Target, an amino acid adenylation domain protein from Gammaproteobacteria (possibly a single domain of it): MSNDKAILPSEIEKNIISIWRTVLNNPKVSIQENFFDAGGNSLLMSKVYREIKNKMESPISIVDLFQYPTVQMLSKRISEIHAGKSSSKK

Starting design, a 93-residue minibinder: SEELNELLAAKRFVKKVMRDEDENGIDTSEMVIEIKKALKKLIKKNPKVYKKAEKRLDRLMKSEASDKIQLKELLEITEIMIKDAKKEIAKNQ

The two are predicted to dock like this:
Amino acid sequence: MSNDKAILPSEIEKNIISIWRTVLNNPKVSIQENFFDAGGNSLLMSKVYREIKNKMESPISIVDLFQYPTVQMLSKRISEIHAGKSSSKK
Amino acid sequence: SEELNELLAAKRFVKKVMRDEDENGIDTSEMVIEIKKALKKLIKKNPKVYKKAEKRLDRLMKSEASDKIQLKELLEITEIMIKDAKKEIAKNQ
């Protein structure tokens, strides 16, 4: 139970790139490409968001996807949330 | 500030959703719901700062207006929040 969300940053990247490639139907999307430059739009972004929530139980918002529009940036943001580094409050 | 940057991103996202709806006729219902949740979360971080936005958002949460109308209101709410966030930052400098 305690391990189902203990994921490495590289595992977060793998999960997200897999979701993007599936939703965008593009196996060549890189972790550095901007979602909208790779053929995304706001509807496809909502599908990505739904898949992330279903598979990772991360407390991100849809605004996070827009604010961090590459796999690399979003993965870093999610990693920070899971580690609690974006908030040091107890 | 991280909070102001998040609000600016929210504004740009609302505009992107409105544009996509106008140009491509996409279904925006899920995005409207998720934008509401995102703004509510931001308001809860500083409810005293965002009192005006909170009242408008609470009314919008009960609305049965079309997505197009709701997106326009969400844009105005984010603009109010940005203005109030900038004012709060300036006050503390």

The target site comprised helical residues F36, S42, L43, M45, S46, Y49, R50, I62, V63, D64, F66, Q67 and R77, and loop residues N41, P59, I60 and S61. The binder engaged it through helix 1, helix 2 and the loop between them. All structures and binding outcomes described here were computed, and none was measured experimentally. Each variant was built from and compared with the best design so far, termed the reference, which was initially the starting design.

The E6N variant was predicted to perform worse than the reference. In binder helix 1, E6 had lain near the like-charged target D64, whereas N6 hydrogen-bonded to target Q67. Binder M31 also lost contact with target L43. Exchanging a repulsion for a hydrogen bond would ordinarily help, and the contacts did not clearly explain the decline.

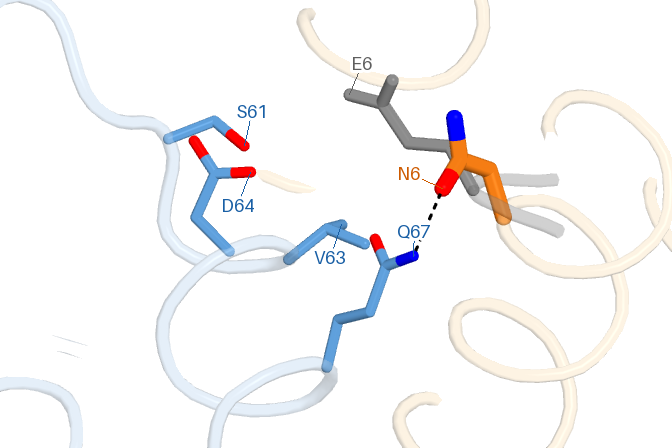
E6N near target S61, V63, D64 and Q67, with the old side chain in gray, the new one in orange and target residues in blue. Dashes in these pictures mark polar contacts in a single prediction; the text follows the consensus of the predictions, so the two can differ.

E6M/R12N was classified as neutral for predicted affinity. Both mutations lay in helix 1. M6 removed the negative charge beside target D64 and rested against target V63, while N12 kept the contact that R12 had made with target F66. The mutations may have been individually neutral or may have offset each other.

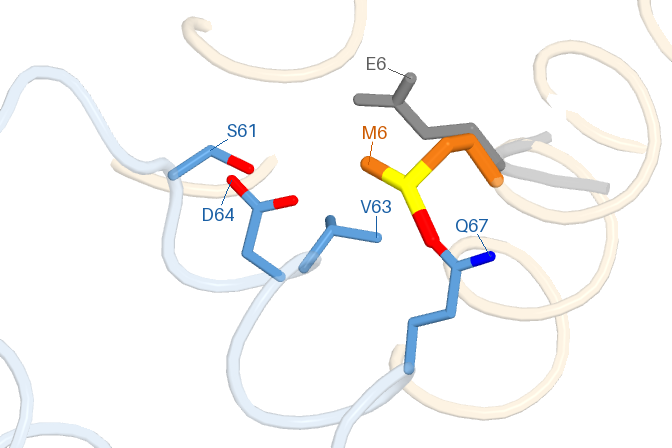
E6M with target S61, V63, D64 and Q67.

I26F was likely neutral for binding the target. In the binder loop, I26 had contacted target L43; F26 kept this contact and also reached target N41, and binder M31 gained a contact with target S46. The position apparently accommodated either hydrophobic side chain, with no evident benefit from the larger ring.

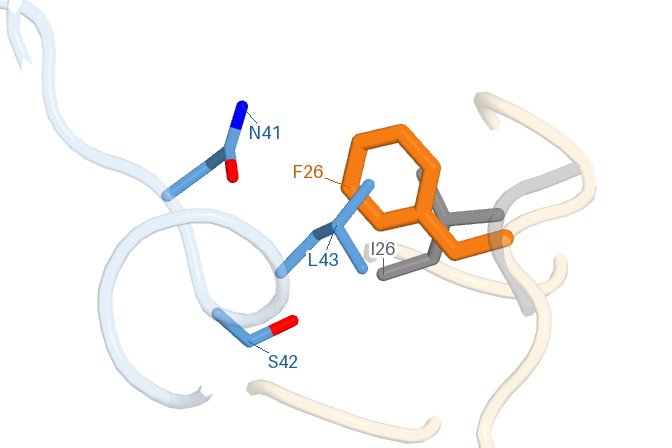
I26F with target N41, S42 and L43.

Modeling suggested that, upon A10L, the binder lost affinity for the target. Both side chains at this helix 1 position touched target V63, but the salt bridge from binder E2 to target R77 disappeared. Leucine may have been too bulky for the space against V63, displacing the start of the helix.

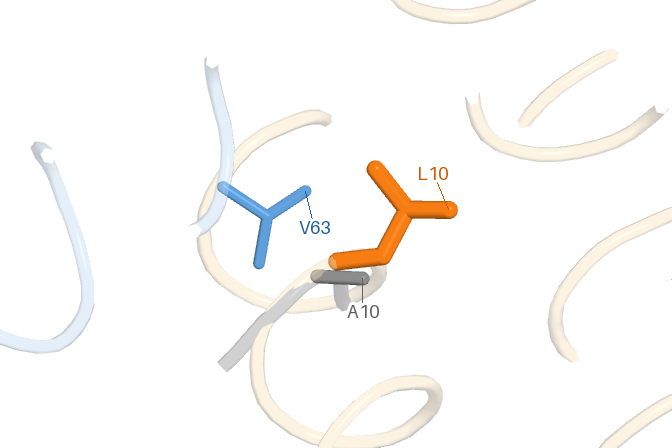
A10L with target V63.

Upon K16M/E34V, the complex was predicted to form far less readily. In the reference, K16 in helix 1 lay against target F36 and F66, and E34 in helix 2 hydrogen-bonded to target Y49 while contacting Y49 and I62. The variant could not be placed reliably on the target, so its contacts were unknown. Methionine removed a positive charge that could interact with aromatic rings, and valine is short and poorly suited to helices, but neither could be singled out as the cause.

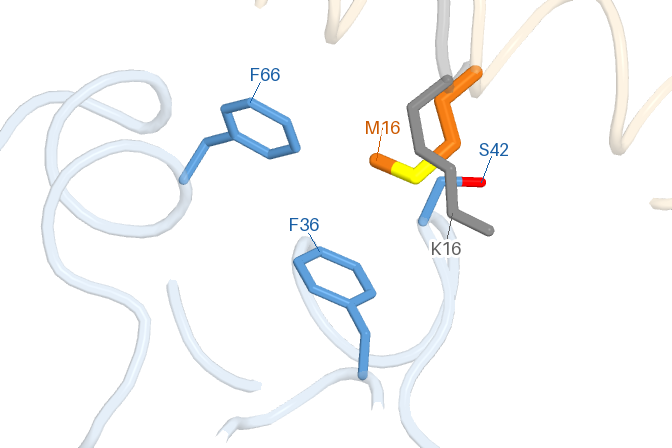
K16M with target F36, S42 and F66.

The model suggested that E6K/E34L left affinity higher than before, and this variant became the reference. K6 formed a salt bridge with target D64, reversing the earlier repulsion, although it also approached the like-charged target R77. L34 gave up the hydrogen bond to target Y49 but lay against target S46, Y49 and I62, a largely nonpolar surface that plausibly suited leucine better than glutamate. The comparison did not separate the two contributions.

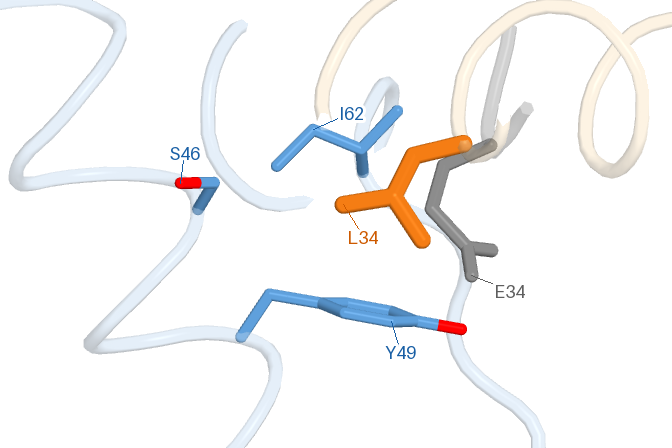
E34L with target S46, Y49 and I62.

The A10K variant performed far worse than the reference in the predictions. K10 still touched target V63, and new contacts arose from binder F13 to V63 and from binder D20 to target S42. However, the salt bridges from binder E2 and K6 to target R77 and D64 were lost, as was a hydrogen bond from binder K41 to the backbone of target P59. As with leucine, a larger residue seemed to disturb the seating of helix 1, here with the added cost of a charge beside a nonpolar side chain.

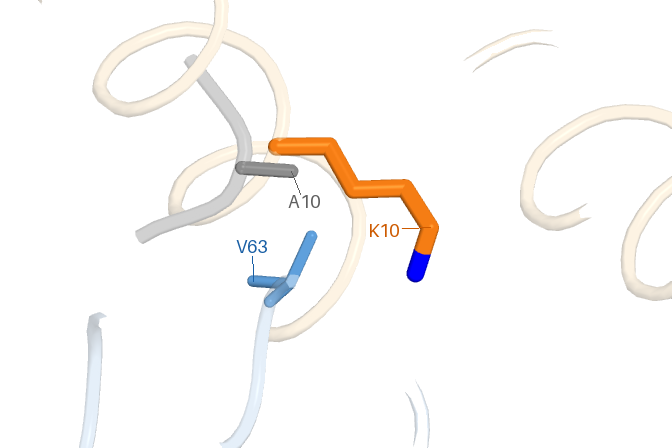
A10K with target V63.

K6S fell into the affinity-neutral class by prediction. Serine gave up the salt bridge with target D64, escaped the proximity to target R77 and only grazed target V63 and Q67. The attraction and repulsion experienced by lysine may have roughly cancelled. This hinted that L34 accounted for much of the E6K/E34L gain, although E34L was never tested alone.

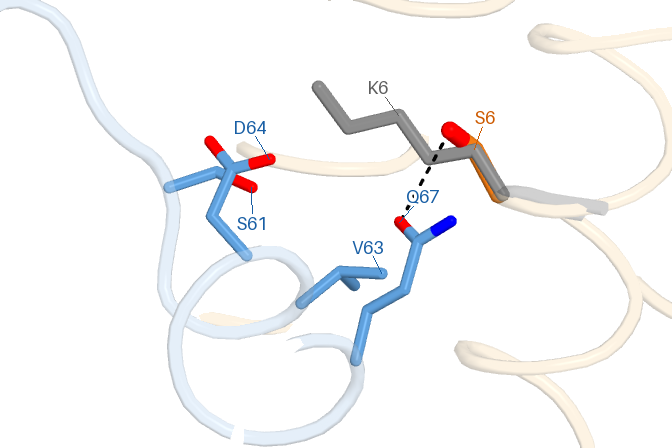
K6S with target S61, V63, D64 and Q67.

R12M was likely beneficial for binding and was carried into the new reference. Arginine and methionine both contacted target F66 from helix 1, so the improvement involved no new partner. A flexible, uncharged side chain presumably covered the aromatic ring without the cost of partly removing a charged group from water.

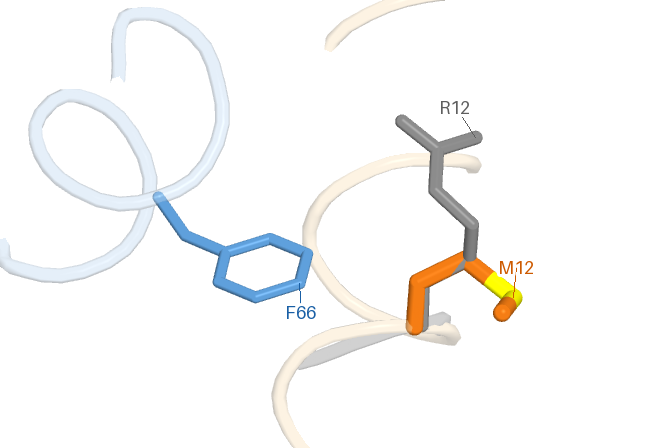
R12M with target F66.

Upon K37Q, the modeled binder retained its affinity. K37 in helix 2 had been close to the like-charged target R50, whereas Q37 made no persistent contact with the target. The repulsion was probably weak, as expected if both charges remained exposed to solvent.

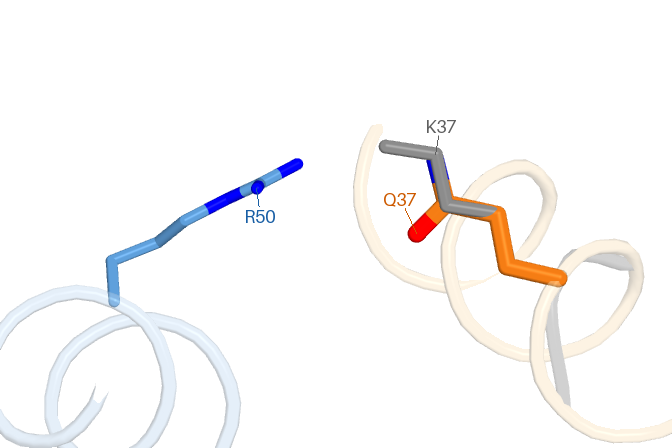
K37Q with target R50.

With M31A, the complex was computed to form more readily, and the variant became the reference. M31 in helix 2 had rested against target S42 and L43, while A31 only brushed target S46. Elsewhere, binder V17 gained a contact with target S42 and binder I26 with target N41. Removing the long side chain may have let the neighboring parts of the binder settle closer to the target.

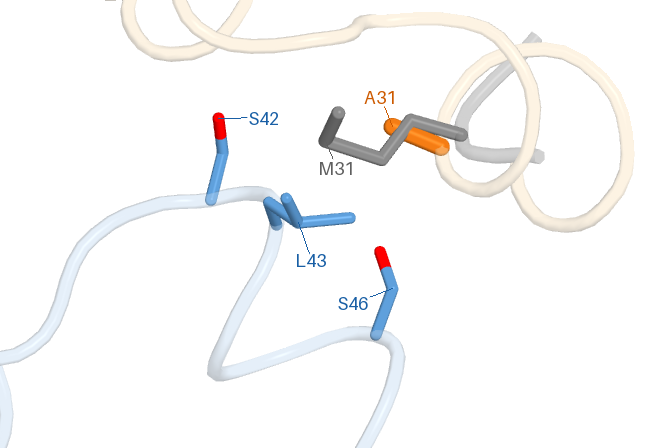
M31A with target S42, L43 and S46.

F13E left predicted affinity far lower than before. From helix 1, F13 had contacted target S42, M45, I62 and F66 at the heart of the interface, and the variant had no reliably modeled binding position. Glutamate would both remove the aromatic ring and put a charge into a mostly hydrophobic pocket, which probably explained the loss.

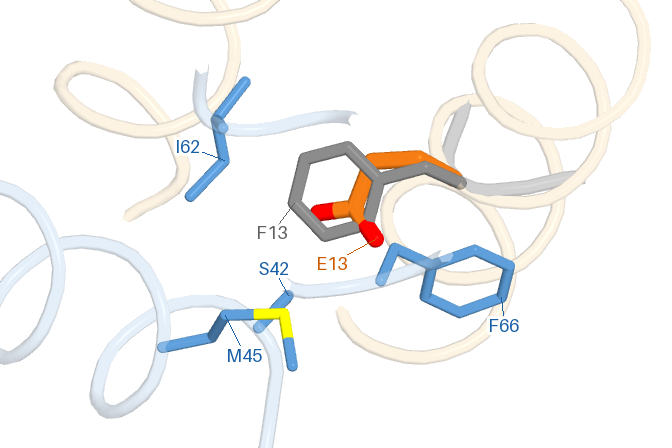
F13E with target S42, M45, I62 and F66, the variant laid onto the earlier design's pose.

The K6R variant was predicted to perform on par with the reference. Like K6 in this background, R6 contacted target V63, paired with target D64 and lay near target R77. It added a hydrogen bond to target S61, while binder A10 lost its contact with V63. As with the earlier asparagine, an extra hydrogen bond from this position brought no net gain.

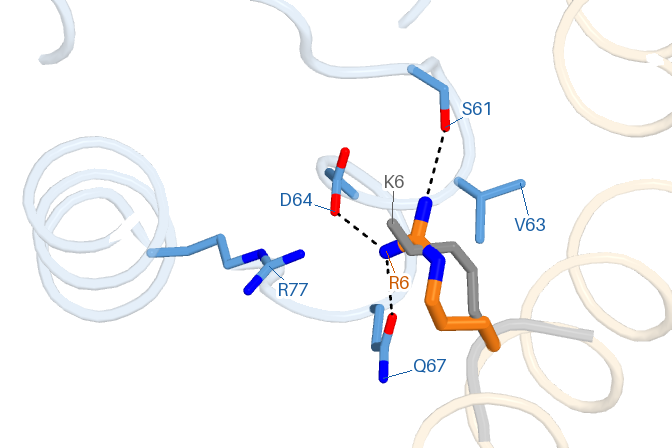
K6R with target S61, V63, D64, Q67 and R77.

The predictions classified K41I as affinity-neutral. K41 in helix 2 had donated a hydrogen bond to the backbone of target loop residue P59, and isoleucine had no lasting contact with the target. That bond probably contributed little, since water can readily replace such a partner at the rim of an interface.

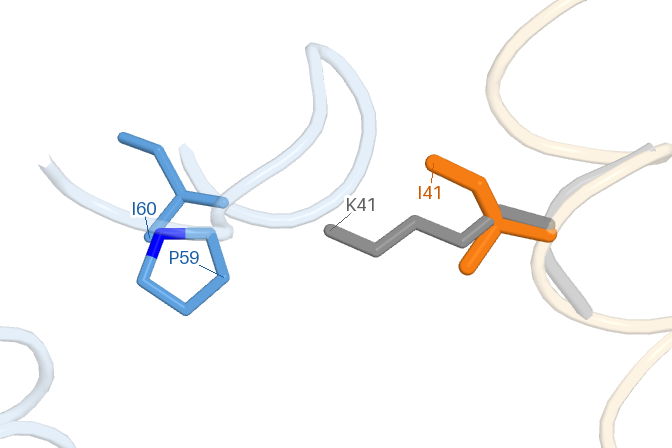
K41I with target P59 and I60.

E2F was likely neutral for binding. The mutation, at the start of helix 1, removed the salt bridge with target R77, and phenylalanine found no stable partner on the target. The bridge thus appeared dispensable, suggesting that its loss in A10L and A10K was a symptom of poor fit rather than the cause of their decline.

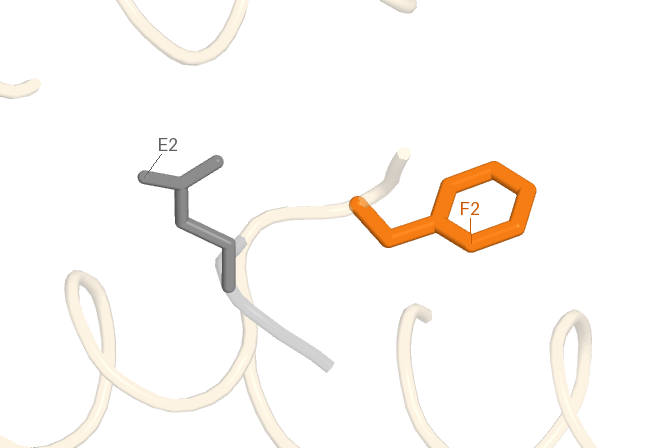
E2F, with the old binder laid onto the new pose and no target residue close enough to be drawn.

Modeling suggested that the binder kept its affinity upon M12L. Leucine contacted target F66 as methionine had. Together with R12M, this pointed to a preference for a medium-sized nonpolar side chain, without a strict requirement on shape.

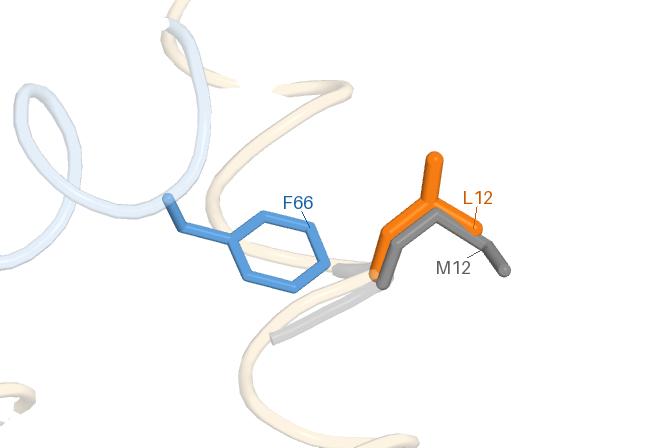
M12L with target F66.

Upon K6I/A31E, the complex was predicted to form far less readily. I6 lost the salt bridge to target D64 and made only glancing contact with target V63 and Q67. E31 pressed against target S46 and hydrogen-bonded to it. Binder E30 gained packing against target R50, but binder K16 lost target F66, binder I26 lost target N41, and binder K37 moved away from R50. Given the neutrality of K6S and the benefit of M31A, renewed bulk and a charge at position 31 were the likelier cause, although an effect of isoleucine could not be excluded.

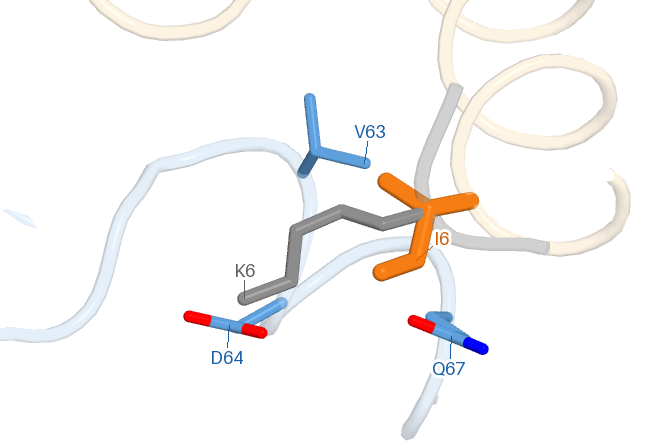
K6I with target V63, D64 and Q67.

K37Q, now in the background containing A31, left modeled affinity where it was. Glutamine again removed the positive charge near target R50 without establishing a contact of its own, supporting the inference that this repulsion mattered little.

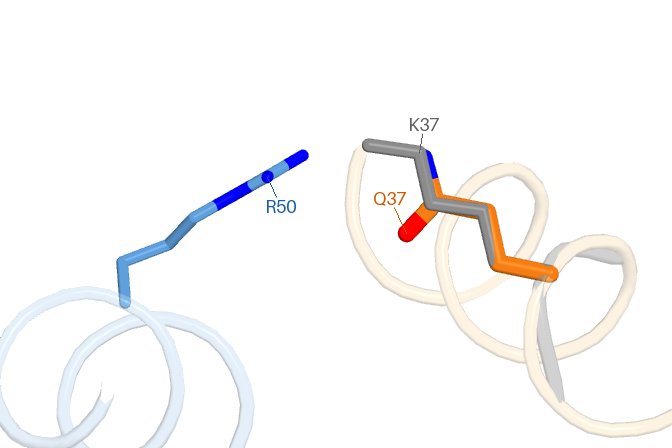
K37Q in the A31 background, with target R50.

The best design overall carried E6K/R12M/M31A/E34L. It was predicted to bind far better than the starting design, and its interface was modeled with confidence.

Final design: SEELNKLLAAKMFVKKVMRDEDENGIDTSEAVILIKKALKKLIKKNPKVYKKAEKRLDRLMKSEASDKIQLKELLEITEIMIKDAKKEIAKNQ

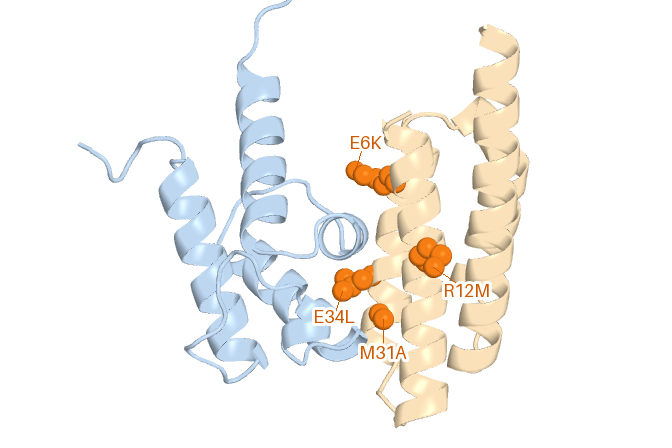
The whole final complex, with the target in pale blue, the binder in pale orange and the side chains that differ from the start as orange spheres.

Overall, the predictions favored nonpolar coverage of the target surface around M45, Y49, I62 and F66. Binder F13 was central, with methionine or leucine at position 12 against target F66. Leucine at position 34 fitted target S46, Y49 and I62, although its benefit was seen only together with E6K. Alanine was favored at binder positions 10 and 31, facing target V63 and S46, where space appeared limited. Binder K16 against target F36 and F66, D20 hydrogen-bonded to target S42, and E30 paired with target R50 were retained, but their individual importance was not established.

Peripheral positions were more permissive. Lysine, arginine and serine were comparable at binder position 6, isoleucine and phenylalanine were interchangeable at 26, and the substitutions tried at 2, 37 and 41 made little difference. The predictions disfavored a charge in place of F13, larger side chains at position 10, methionine at 31, asparagine in place of E6, and the combinations K16M/E34V and K6I/A31E. Close, uncrowded hydrophobic packing appeared to matter more than additional hydrogen bonds or salt bridges at the edge of the site.